# Reading a designed interface on a DUF2490 domain, one substitution at a time

The target is a DUF2490 domain-containing protein from Fluviicola, and the binder is a 79-residue minibinder. The surface it covers is built mostly from neighbouring strands, with loops at the edges. Target Ile130, Phe132 and Val135 offer greasy ground, and Tyr60, Tyr97, Tyr141 and Tyr172 add aromatic rings. Around them lie many positive charges, including Arg30, Arg128, Lys177 and Lys209, with a few acids such as Asp32 and Asp206. His211 sits in a loop at the rim.

The structures and the binding outcomes described here all come from a prediction model; none was measured in a laboratory.

Target sequence: MRKLLVVFLFLRLTSWSQDVDLSASANNYRFDSQIWAKAKATLPLNKKTEISAQYISRIYLDGTTNPGSYFYLSGKRSLKKWLAADFTTRFVIDQGYNMYRLEAGLKVKKNVKDFQFAFRTAGFLENRTIAFTNVLSRSTYYFWRNRVEASWSPKKKWEFGASFETWNVFNYRYNGKLDKACVTVDAEYKLTKHHALTLAYQNQFDIQKAHKTSLNMYVLGYEYTFKRLNEKKKNQH

Starting design: GEWRVVYRDGDYYIARDLDTGVNVELYEVRVERYDDYNLATFYYEGELFTVTVDKKYKSDNAIVAKAARDVFVVDQRFR

Predicted starting complex, target first:
Amino acid sequence: MRKLLVVFLFLRLTSWSQDVDLSASANNYRFDSQIWAKAKATLPLNKKTEISAQYISRIYLDGTTNPGSYFYLSGKRSLKKWLAADFTTRFVIDQGYNMYRLEAGLKVKKNVKDFQFAFRTAGFLENRTIAFTNVLSRSTYYFWRNRVEASWSPKKKWEFGASFETWNVFNYRYNGKLDKACVTVDAEYKLTKHHALTLAYQNQFDIQKAHKTSLNMYVLGYEYTFKRLNEKKKNQH
Amino acid sequence: GEWRVVYRDGDYYIARDLDTGVNVELYEVRVERYDDYNLATFYYEGELFTVTVDKKYKSDNAIVAKAARDVFVVDQRFR
């Protein structure tokens, strides 16, 4: 009952911040597609804390533009069994285009048998510099993002997930404008306790923009997880 | 395609691609004229852009329409 009330209040709040013309929006979408190849390395520091680095190579299937690769550095700490905090920095460096992001988030979760349900809320700033041909720009955007997640682990090696996420933007003339949303479905297979593969589909779509894109992303991911750093010290106690 | 200013109210402009019908809103538009080039500055989609425009574009509306086109092309490239 309390979780339904929280979801309802969230939906009411996002509804109040939206100015959406769904009929015009549907007719004005440009559709595009990308392939993402992800490589992630995770170092568990102890039972509650991990750090990770991730590289993402991206390419458009349509339009032949290479939008640049992402590099991430992240830290995550479990504060309680139901609560975690995270911090992430992201870089993009390309000719005529640089971007960095600083992000901090909180995630609540609940496990029910083989299922996990989670809600993450996060704020980030993103600085973008464009110096391409005769066009110059340098901007900082501020975003508030909210995500609901569900995952299912029916067997030890498999995890299937789905999520829905929204972004609210704060910048010149925008005070929490609902900028875009994303739906994700994924499957993870644990080859070993150290090696995992992920296949995902994401659709990210603009909501309150003059020129809207619906972007399909086909994702192949690999994760290596190191042995916990403090495992030797734990055994000594 | 060919771009034209289709509305202006002070420093607020709307530019349109006549081939596709795309409209873009431009806020706090400034046009500066120099000997070798023109400079257009405006907010587009909440981001401040500065665009160098060739002297062959004479009027404020022509300069702004050209600058809007160039920003739109770059925006589509890096989306």
């Amino acid at each position: 009952m309390r979780k339904l009330l929280v979801v309802f209040l969230f939906l009411r709040l996002t509804s109040w911040s939206q100015d959406v013309d769904l009929s015009a929006s549907a007719n004005n979408y440009r559709f595009d597609s990308q392939i993402w190849a992800k490589a992630k390395a995770t170092l568990p520091l102890n039972k509650k804390t991990e750090i990770s680095a991730q590289y993402i190579s991206r390419i458009y299937l349509d339009g032949t533009t290479n939008p640049g690769s992402y590099f991430y550095l992240s830290g995550k700490r479990s504060l309680k069994k139901w609560l975690a905090a995270d911090f992430t920095t992201r870089f993009v460096i390309d000719q005529g285009y640089n971007m960095y992001r600083l992000e901090a988030g909180l995630k609540v979760k609940k496990n029910v048998k083989d299922f996990q349900f989670a809600f993450r809320t996060a704020g980030f700033l993103e600085n973008r510099t464009i110096a391409f041909t005769n066009v110059l720009s340098r901007s900082t955007y501020y975003f508030w993002r909210n995500r609901v997640e569900a995952s299912w682990s029916p067997k030890k090696k498999w995890e299937f997930g789905a999520s829905f996420e929204t972004w609210n933007v704060f910048n010149y003339r925008y005070n929490g404008k609902l900028d875009k949303a994303c739906v994700t479905v994924d499957a993870e297979y644990k080859l070993t306790k150290h090696h995992a593969l992920t296949l995902a589909y994401q659709n990210q779509f603009d909501i309150q923009k003059a020129h809207k894109t619906s972007l399909n992303m086909y994702v192949l991911g690999y994760e290596y997880t190191f042995k916990r750093l403090n495992e030797k010290k734990k055994n000594q106690h | 395609g060919e771009w034209r200013v289709v509305y202006r109210d002070g420093d607020y402009y709307i530019a349109r691609d006549l081939d596709t019908g795309v409209n873009v809103e431009l806020y706090e538009v400034r046009v500066e004229r120099y000997d070798d080039y023109n400079l257009a500055t405006f907010y587009y989609e909440g981001e401040l852009f500065t665009v160098t425009v060739d002297k062959k574009y004479k009027s404020d509306n022509a300069i702004v329409a050209k600058a809007a086109r160039d920003v739109f092309v770059v925006d589509q490239r890096f989306r």

The starting design meets this surface with strand 6 (residues 47 to 52), helix 1 (residues 70 to 78) and a few residues from strands 3 and 5. It is the first baseline, and each design below is compared with the baseline of its moment.

## Thr50 to Leu with Asp70 to Tyr

Together, these two substitutions are predicted to be highly damaging, so the baseline stays. In the baseline, Thr50 on strand 6 pairs backbone to backbone with target Leu136, and Asp70 on helix 1 hydrogen-bonds to target Asn134. The model does not place the new design reliably, so its contacts cannot be read. Tyr70 is far bulkier and lacks the acid's charge, which may matter, but the pair leaves the blame unassigned.

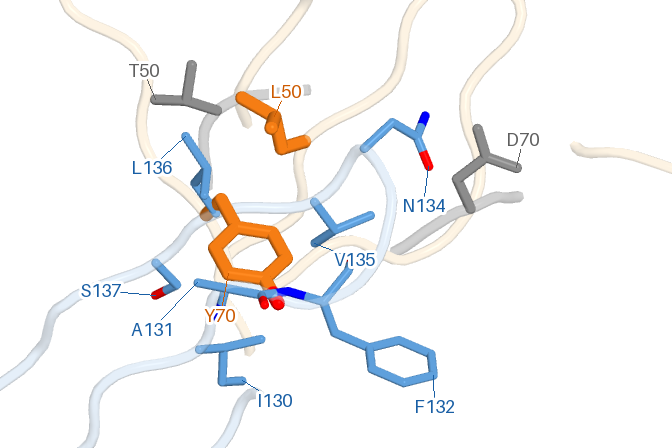
Thr50 to Leu and Asp70 to Tyr, laid onto the earlier design's pose, with the old side chains in gray, the new in orange and target residues, including Asn134 and Leu136, in blue. Throughout, dashed lines are the polar contacts of just the one model drawn; the description keeps to bonds found in a majority of the models.

## Phe49 to Met with Asp70 to Ser

This pair is predicted to impair binding severely, and the baseline is kept. Phe49, on strand 6, lies against target Ile130, Val135 and Ser137; Met49 keeps only Ser137. Ser70 still hydrogen-bonds to Asn134, as Asp70 does. Losing the aromatic ring's broad nonpolar contact is a plausible reason, though the two substitutions are not separated here.

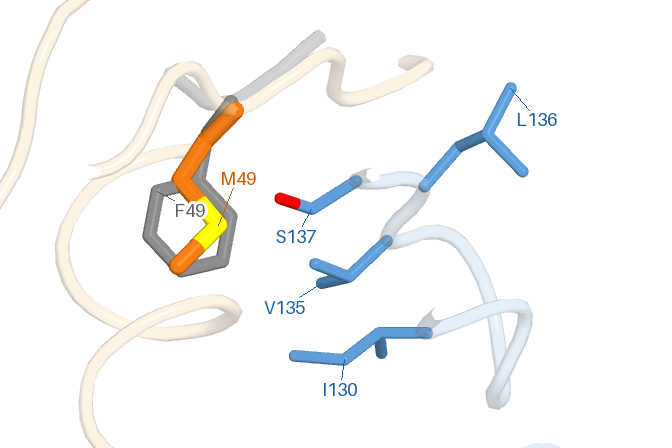
Phe49 to Met beside target Ile130, Val135, Leu136 and Ser137.

## Val51 to Gln

This single substitution is predicted to be very harmful, and the baseline does not change. Val51, in the middle of strand 6, rests against target Val135, one nonpolar side chain on another. No trustworthy pose is available for the Gln51 design. The likely reason is polarity: Gln brings an amide to a spot where the target offers a greasy partner.

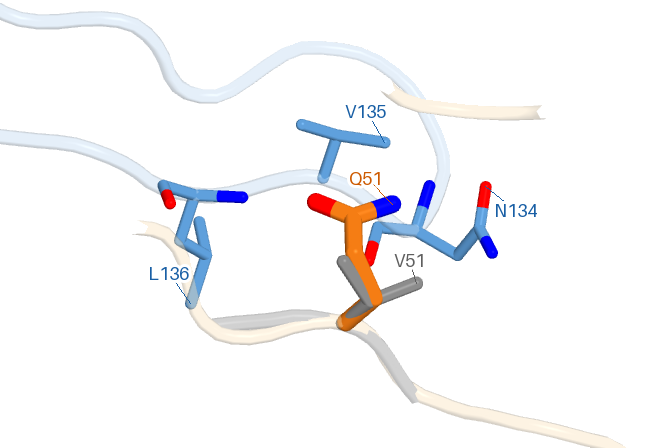
Val51 to Gln, laid onto the earlier design's pose, near target Asn134, Val135 and Leu136.

## Phe72 to Ile with Gln76 to Arg

The pair is predicted to improve binding, and this design becomes the baseline. Both residues are on helix 1. Ile72 keeps Phe72's contact with target His211. Gln76 hydrogen-bonds to target Arg30; Arg76 instead hydrogen-bonds to His211, and its backbone bonds to Tyr60. Arg76 also lies close to Arg30, a like charge that would normally repel. The longer side chain's extra reach may outweigh that, but the gain belongs to the pair.

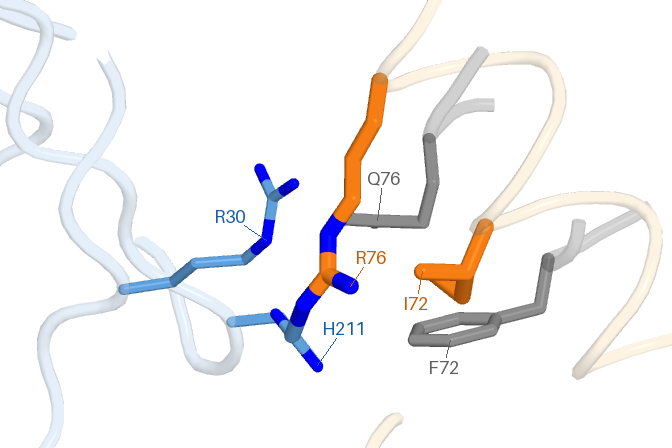
Phe72 to Ile and Gln76 to Arg beside target Arg30 and His211.

## Glu47 to Gln with Phe78 to Leu

These substitutions are predicted to be tolerated, with binding about unchanged, and the baseline stays. Glu47, on strand 6, forms a salt bridge with target Arg128 and hydrogen bonds to Ser137 and Tyr141. Gln47 gives up the salt bridge but keeps both hydrogen bonds and adds one to Ser139. At the end of helix 1, Leu78 still touches Tyr97 but exchanges Phe132 for Arg128 and Ile130. Polar and nonpolar character are each largely preserved, which may be why little changes.

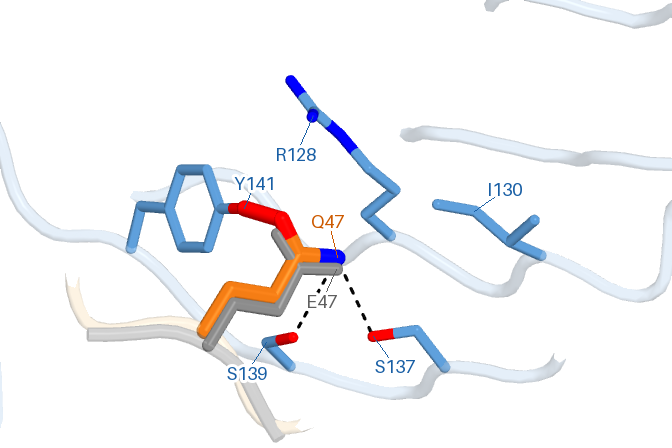
Glu47 to Gln among target Arg128, Ile130, Ser137, Ser139 and Tyr141.

## Ile72 to Asp

This substitution is predicted to be advantageous, and its design becomes the baseline. Ile72 has only a nonpolar contact with target His211. Asp72 forms a salt bridge with target Arg30 and a hydrogen bond to His211. The inference is simple: a negative charge suits a place where the target presents a positive one.

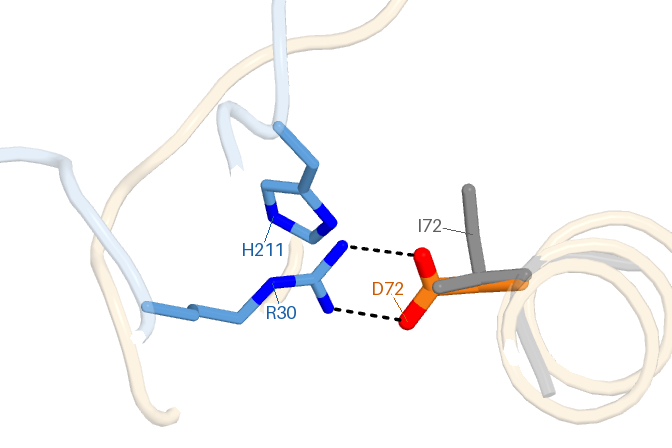
Ile72 to Asp beside target Arg30 and His211.

## Tyr43 to Leu

Here binding is predicted to be impaired, so the baseline is retained. Tyr43, on strand 5, lies against target Tyr172, and Leu43 still does. Nearby, however, binder Tyr27 and Glu28 lose contacts with the same tyrosine. Leu is nonpolar but has no ring, so an aromatic partner may suit Tyr172 better.

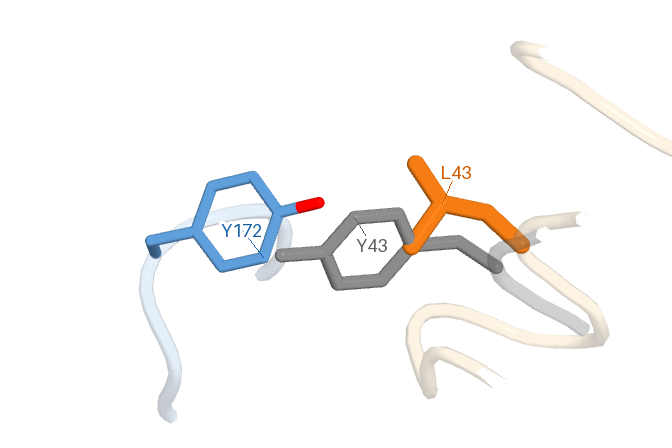
Tyr43 to Leu beside target Tyr172.

## Asp70 to Ser

Tested alone, this substitution is predicted to be harmful, and the baseline stands. The drop is plain rather than large. Both Asp70 and Ser70 hydrogen-bond to target Asn134, so that contact does not explain the result. What Ser lacks is the negative charge and some length, and either could matter.

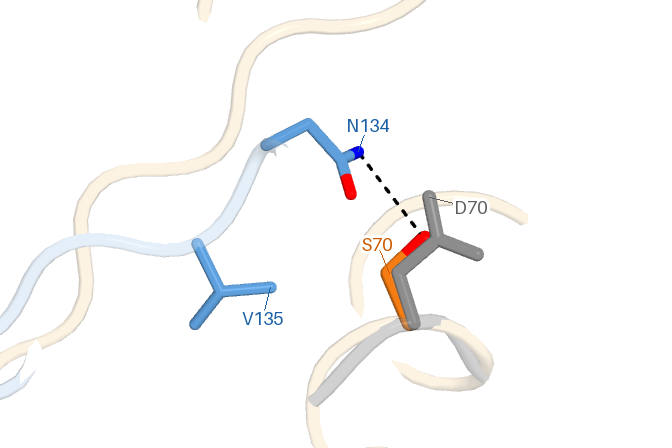
Asp70 to Ser near target Asn134 and Val135, with the old binder laid onto the new pose.

## Arg79 to Glu

This reversal of charge is predicted to be harmless: binding is about the same, and the baseline is kept. Arg79, in the loop after helix 1, forms a salt bridge with target Asp206 while sitting near the like charges of Arg30 and Lys209. Glu79 forms a salt bridge with target Lys180 instead. With both signs of charge within reach, one pairing may simply replace the other.

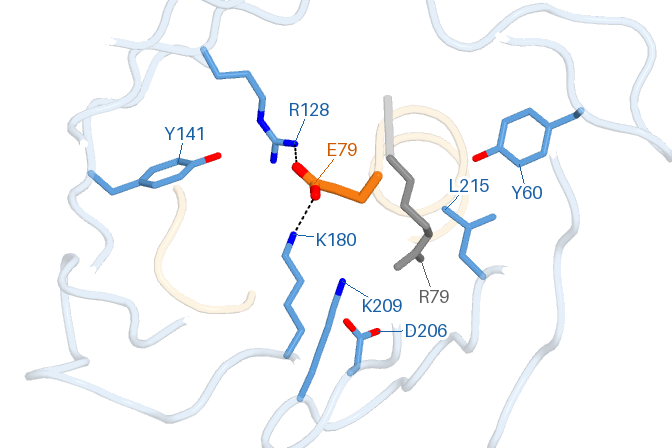
Arg79 to Glu among target residues including Lys180, Asp206 and Lys209.

## Arg77 to Asn

This substitution is predicted to be severely damaging, and the baseline does not move. Arg77, on helix 1, forms a salt bridge with target Asp94, hydrogen-bonds to the backbone of Asn66 and lies against Phe132. Asn77 loses all three, gaining a hydrogen bond to Tyr60, a backbone hydrogen bond to Arg58 and contact with Pro67. Asn is short and uncharged, so it probably cannot replace Arg's reach and charge.

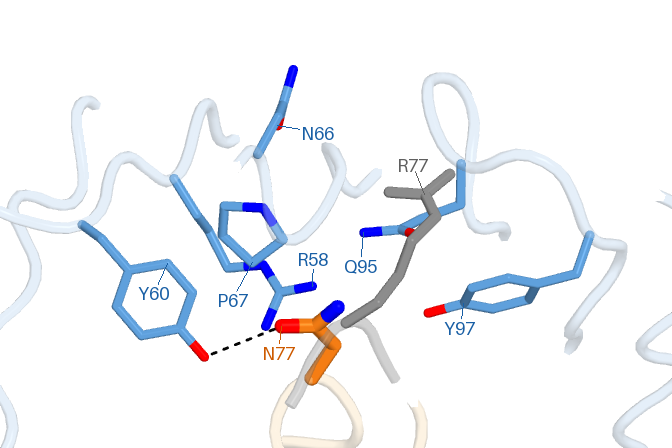
Arg77 to Asn near target residues including Arg58, Tyr60, Asn66 and Pro67, with the old binder laid onto the new pose.

## Val51 to Ser

Binding is again predicted to be badly impaired at this position, and the baseline stays. Ser51 exchanges the nonpolar contact with target Val135 for a hydrogen bond to the backbone of Asn134. Ser is smaller than Val and Gln is larger, yet both do very poorly. What they share is polarity, the likelier culprit.

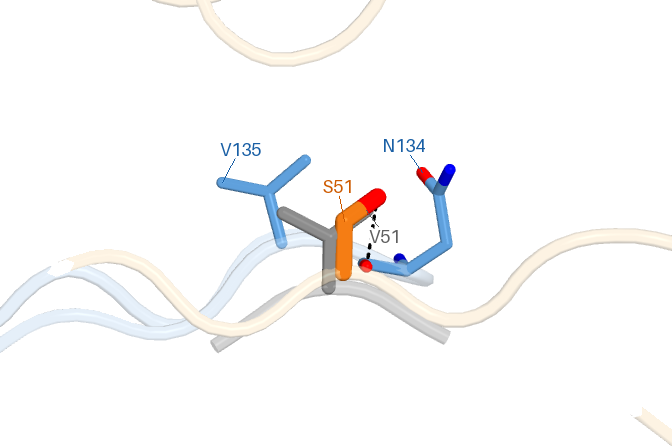
Val51 to Ser beside target Asn134 and Val135.

## Thr52 to Ile

This substitution is predicted to be helpful, and its design becomes the baseline. At the end of strand 6, the backbone of residue 52 hydrogen-bonds to target Asn134 both before and after. Helix residues Val74 and Asp75 gain contacts with Ile130 and Arg128, while other contacts at the rim are lost. Ile is larger and less polar than Thr, but no new contact of its own accounts for the gain.

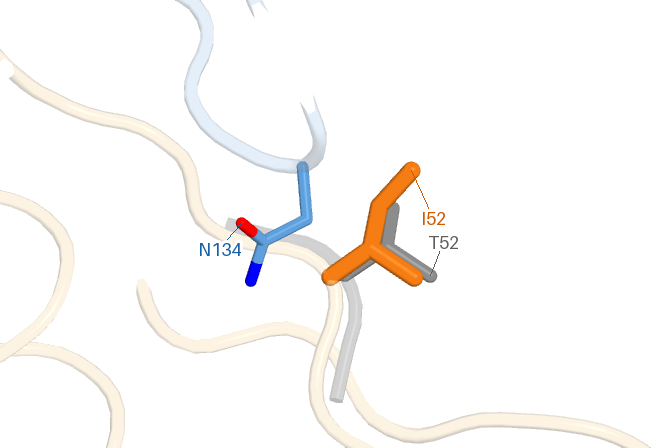
Thr52 to Ile beside target Asn134.

## Phe78 to Met

Binding is predicted to be impaired, and the baseline is unchanged. Phe78 touches target Pro67, Tyr97 and Phe132, and its backbone hydrogen-bonds to Tyr97 and Arg128. Met78 keeps Tyr97 and gains Ile130 but loses the rest. The reduced contact may contribute, yet Leu was tolerated here alongside Glu47 to Gln, so loss of the ring is not a full explanation.

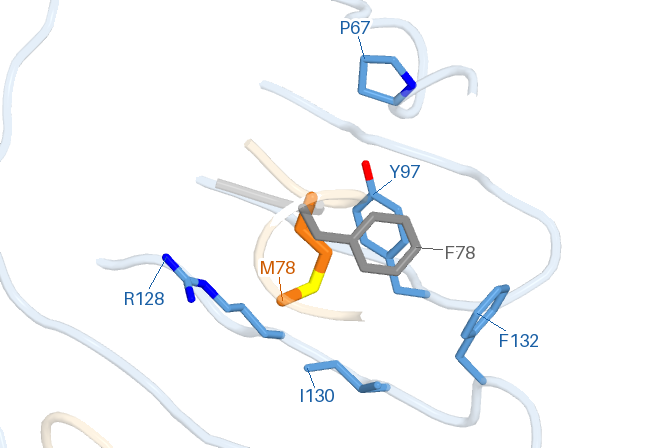
Phe78 to Met among target Pro67, Tyr97, Arg128, Ile130 and Phe132.

## Phe49 to Tyr

This substitution is predicted to be tolerated, leaving binding about level with the baseline, which is kept. Tyr49 retains Phe49's contacts with target Val135 and Ser137 and adds a hydrogen bond to Arg128. Glu47, meanwhile, loses its salt bridge with that arginine. Keeping an aromatic ring probably preserves most of what this position provides.

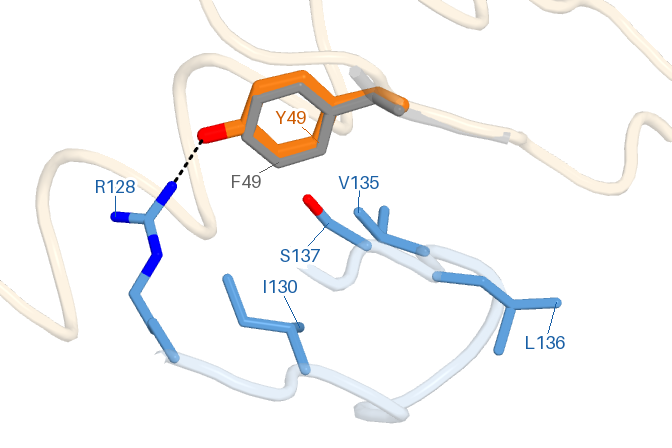
Phe49 to Tyr among target Arg128, Ile130, Val135, Leu136 and Ser137.

## Phe49 to Gln with Phe78 to Tyr

The pair is predicted to be extremely harmful, so the baseline holds. Gln49 loses contact with target Val135 and keeps only a hydrogen bond to Ser137. Tyr78 still reaches Pro67, Tyr97 and Phe132, though its backbone no longer bonds to Arg128. The polar, ringless Gln49 is the more obvious suspect, but the two are not tested apart.

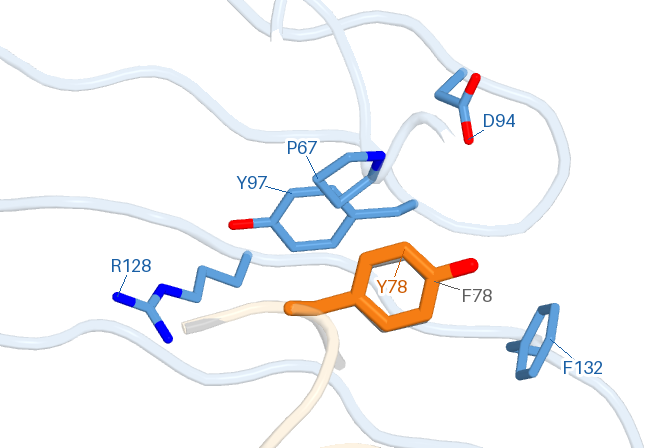
Phe78 to Tyr among target Pro67, Asp94, Tyr97, Arg128 and Phe132.

## The best design

The best design is the Thr52 to Ile baseline. It differs from the start at three positions, with Ile52, Asp72 and Arg76, and is predicted to bind far better than the starting design.

Final design: GEWRVVYRDGDYYIARDLDTGVNVELYEVRVERYDDYNLATFYYEGELFTVIVDKKYKSDNAIVAKAARDVDVVDRRFR

In its modelled complex, Asp72 pairs with target Arg30, and Arg76 forms a salt bridge with target Asp32 despite lying near Arg30.

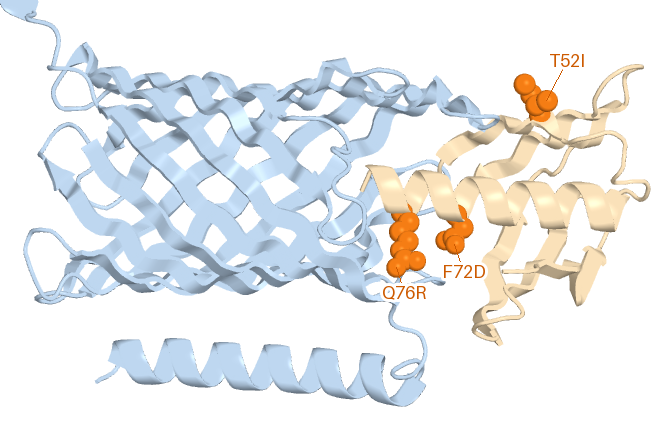
The whole final complex, with the target in pale blue, the binder in pale orange and the side chains that differ from the start as orange spheres.

## What this target wants from a binder

The predictions favor a nonpolar core on strand 6. Position 51 should stay nonpolar against target Val135, since both polar replacements fail badly. Position 49 appears to want an aromatic ring: Tyr is tolerated, while Met and Gln do poorly, though each was tried with a partner. Ile is favored over Thr at 52, for reasons the contacts leave open.

On helix 1, charge matters most. Asp at 72 answers target Arg30, a long positive Arg at 77 is worth keeping, and Asp at 70 is preferred to Ser. Arg at 76 arrived in a helpful pair, so its own share is uncertain. Position 78 favors Phe over Met, with Leu possible but tested only in a pair.

At the edges, Tyr at 43 suits target Tyr172 better than Leu does. Position 79 accepts either charge, and Gln at 47 may be acceptable. Above all, the predictions advise against polar side chains at 51 and a short, neutral one at 77.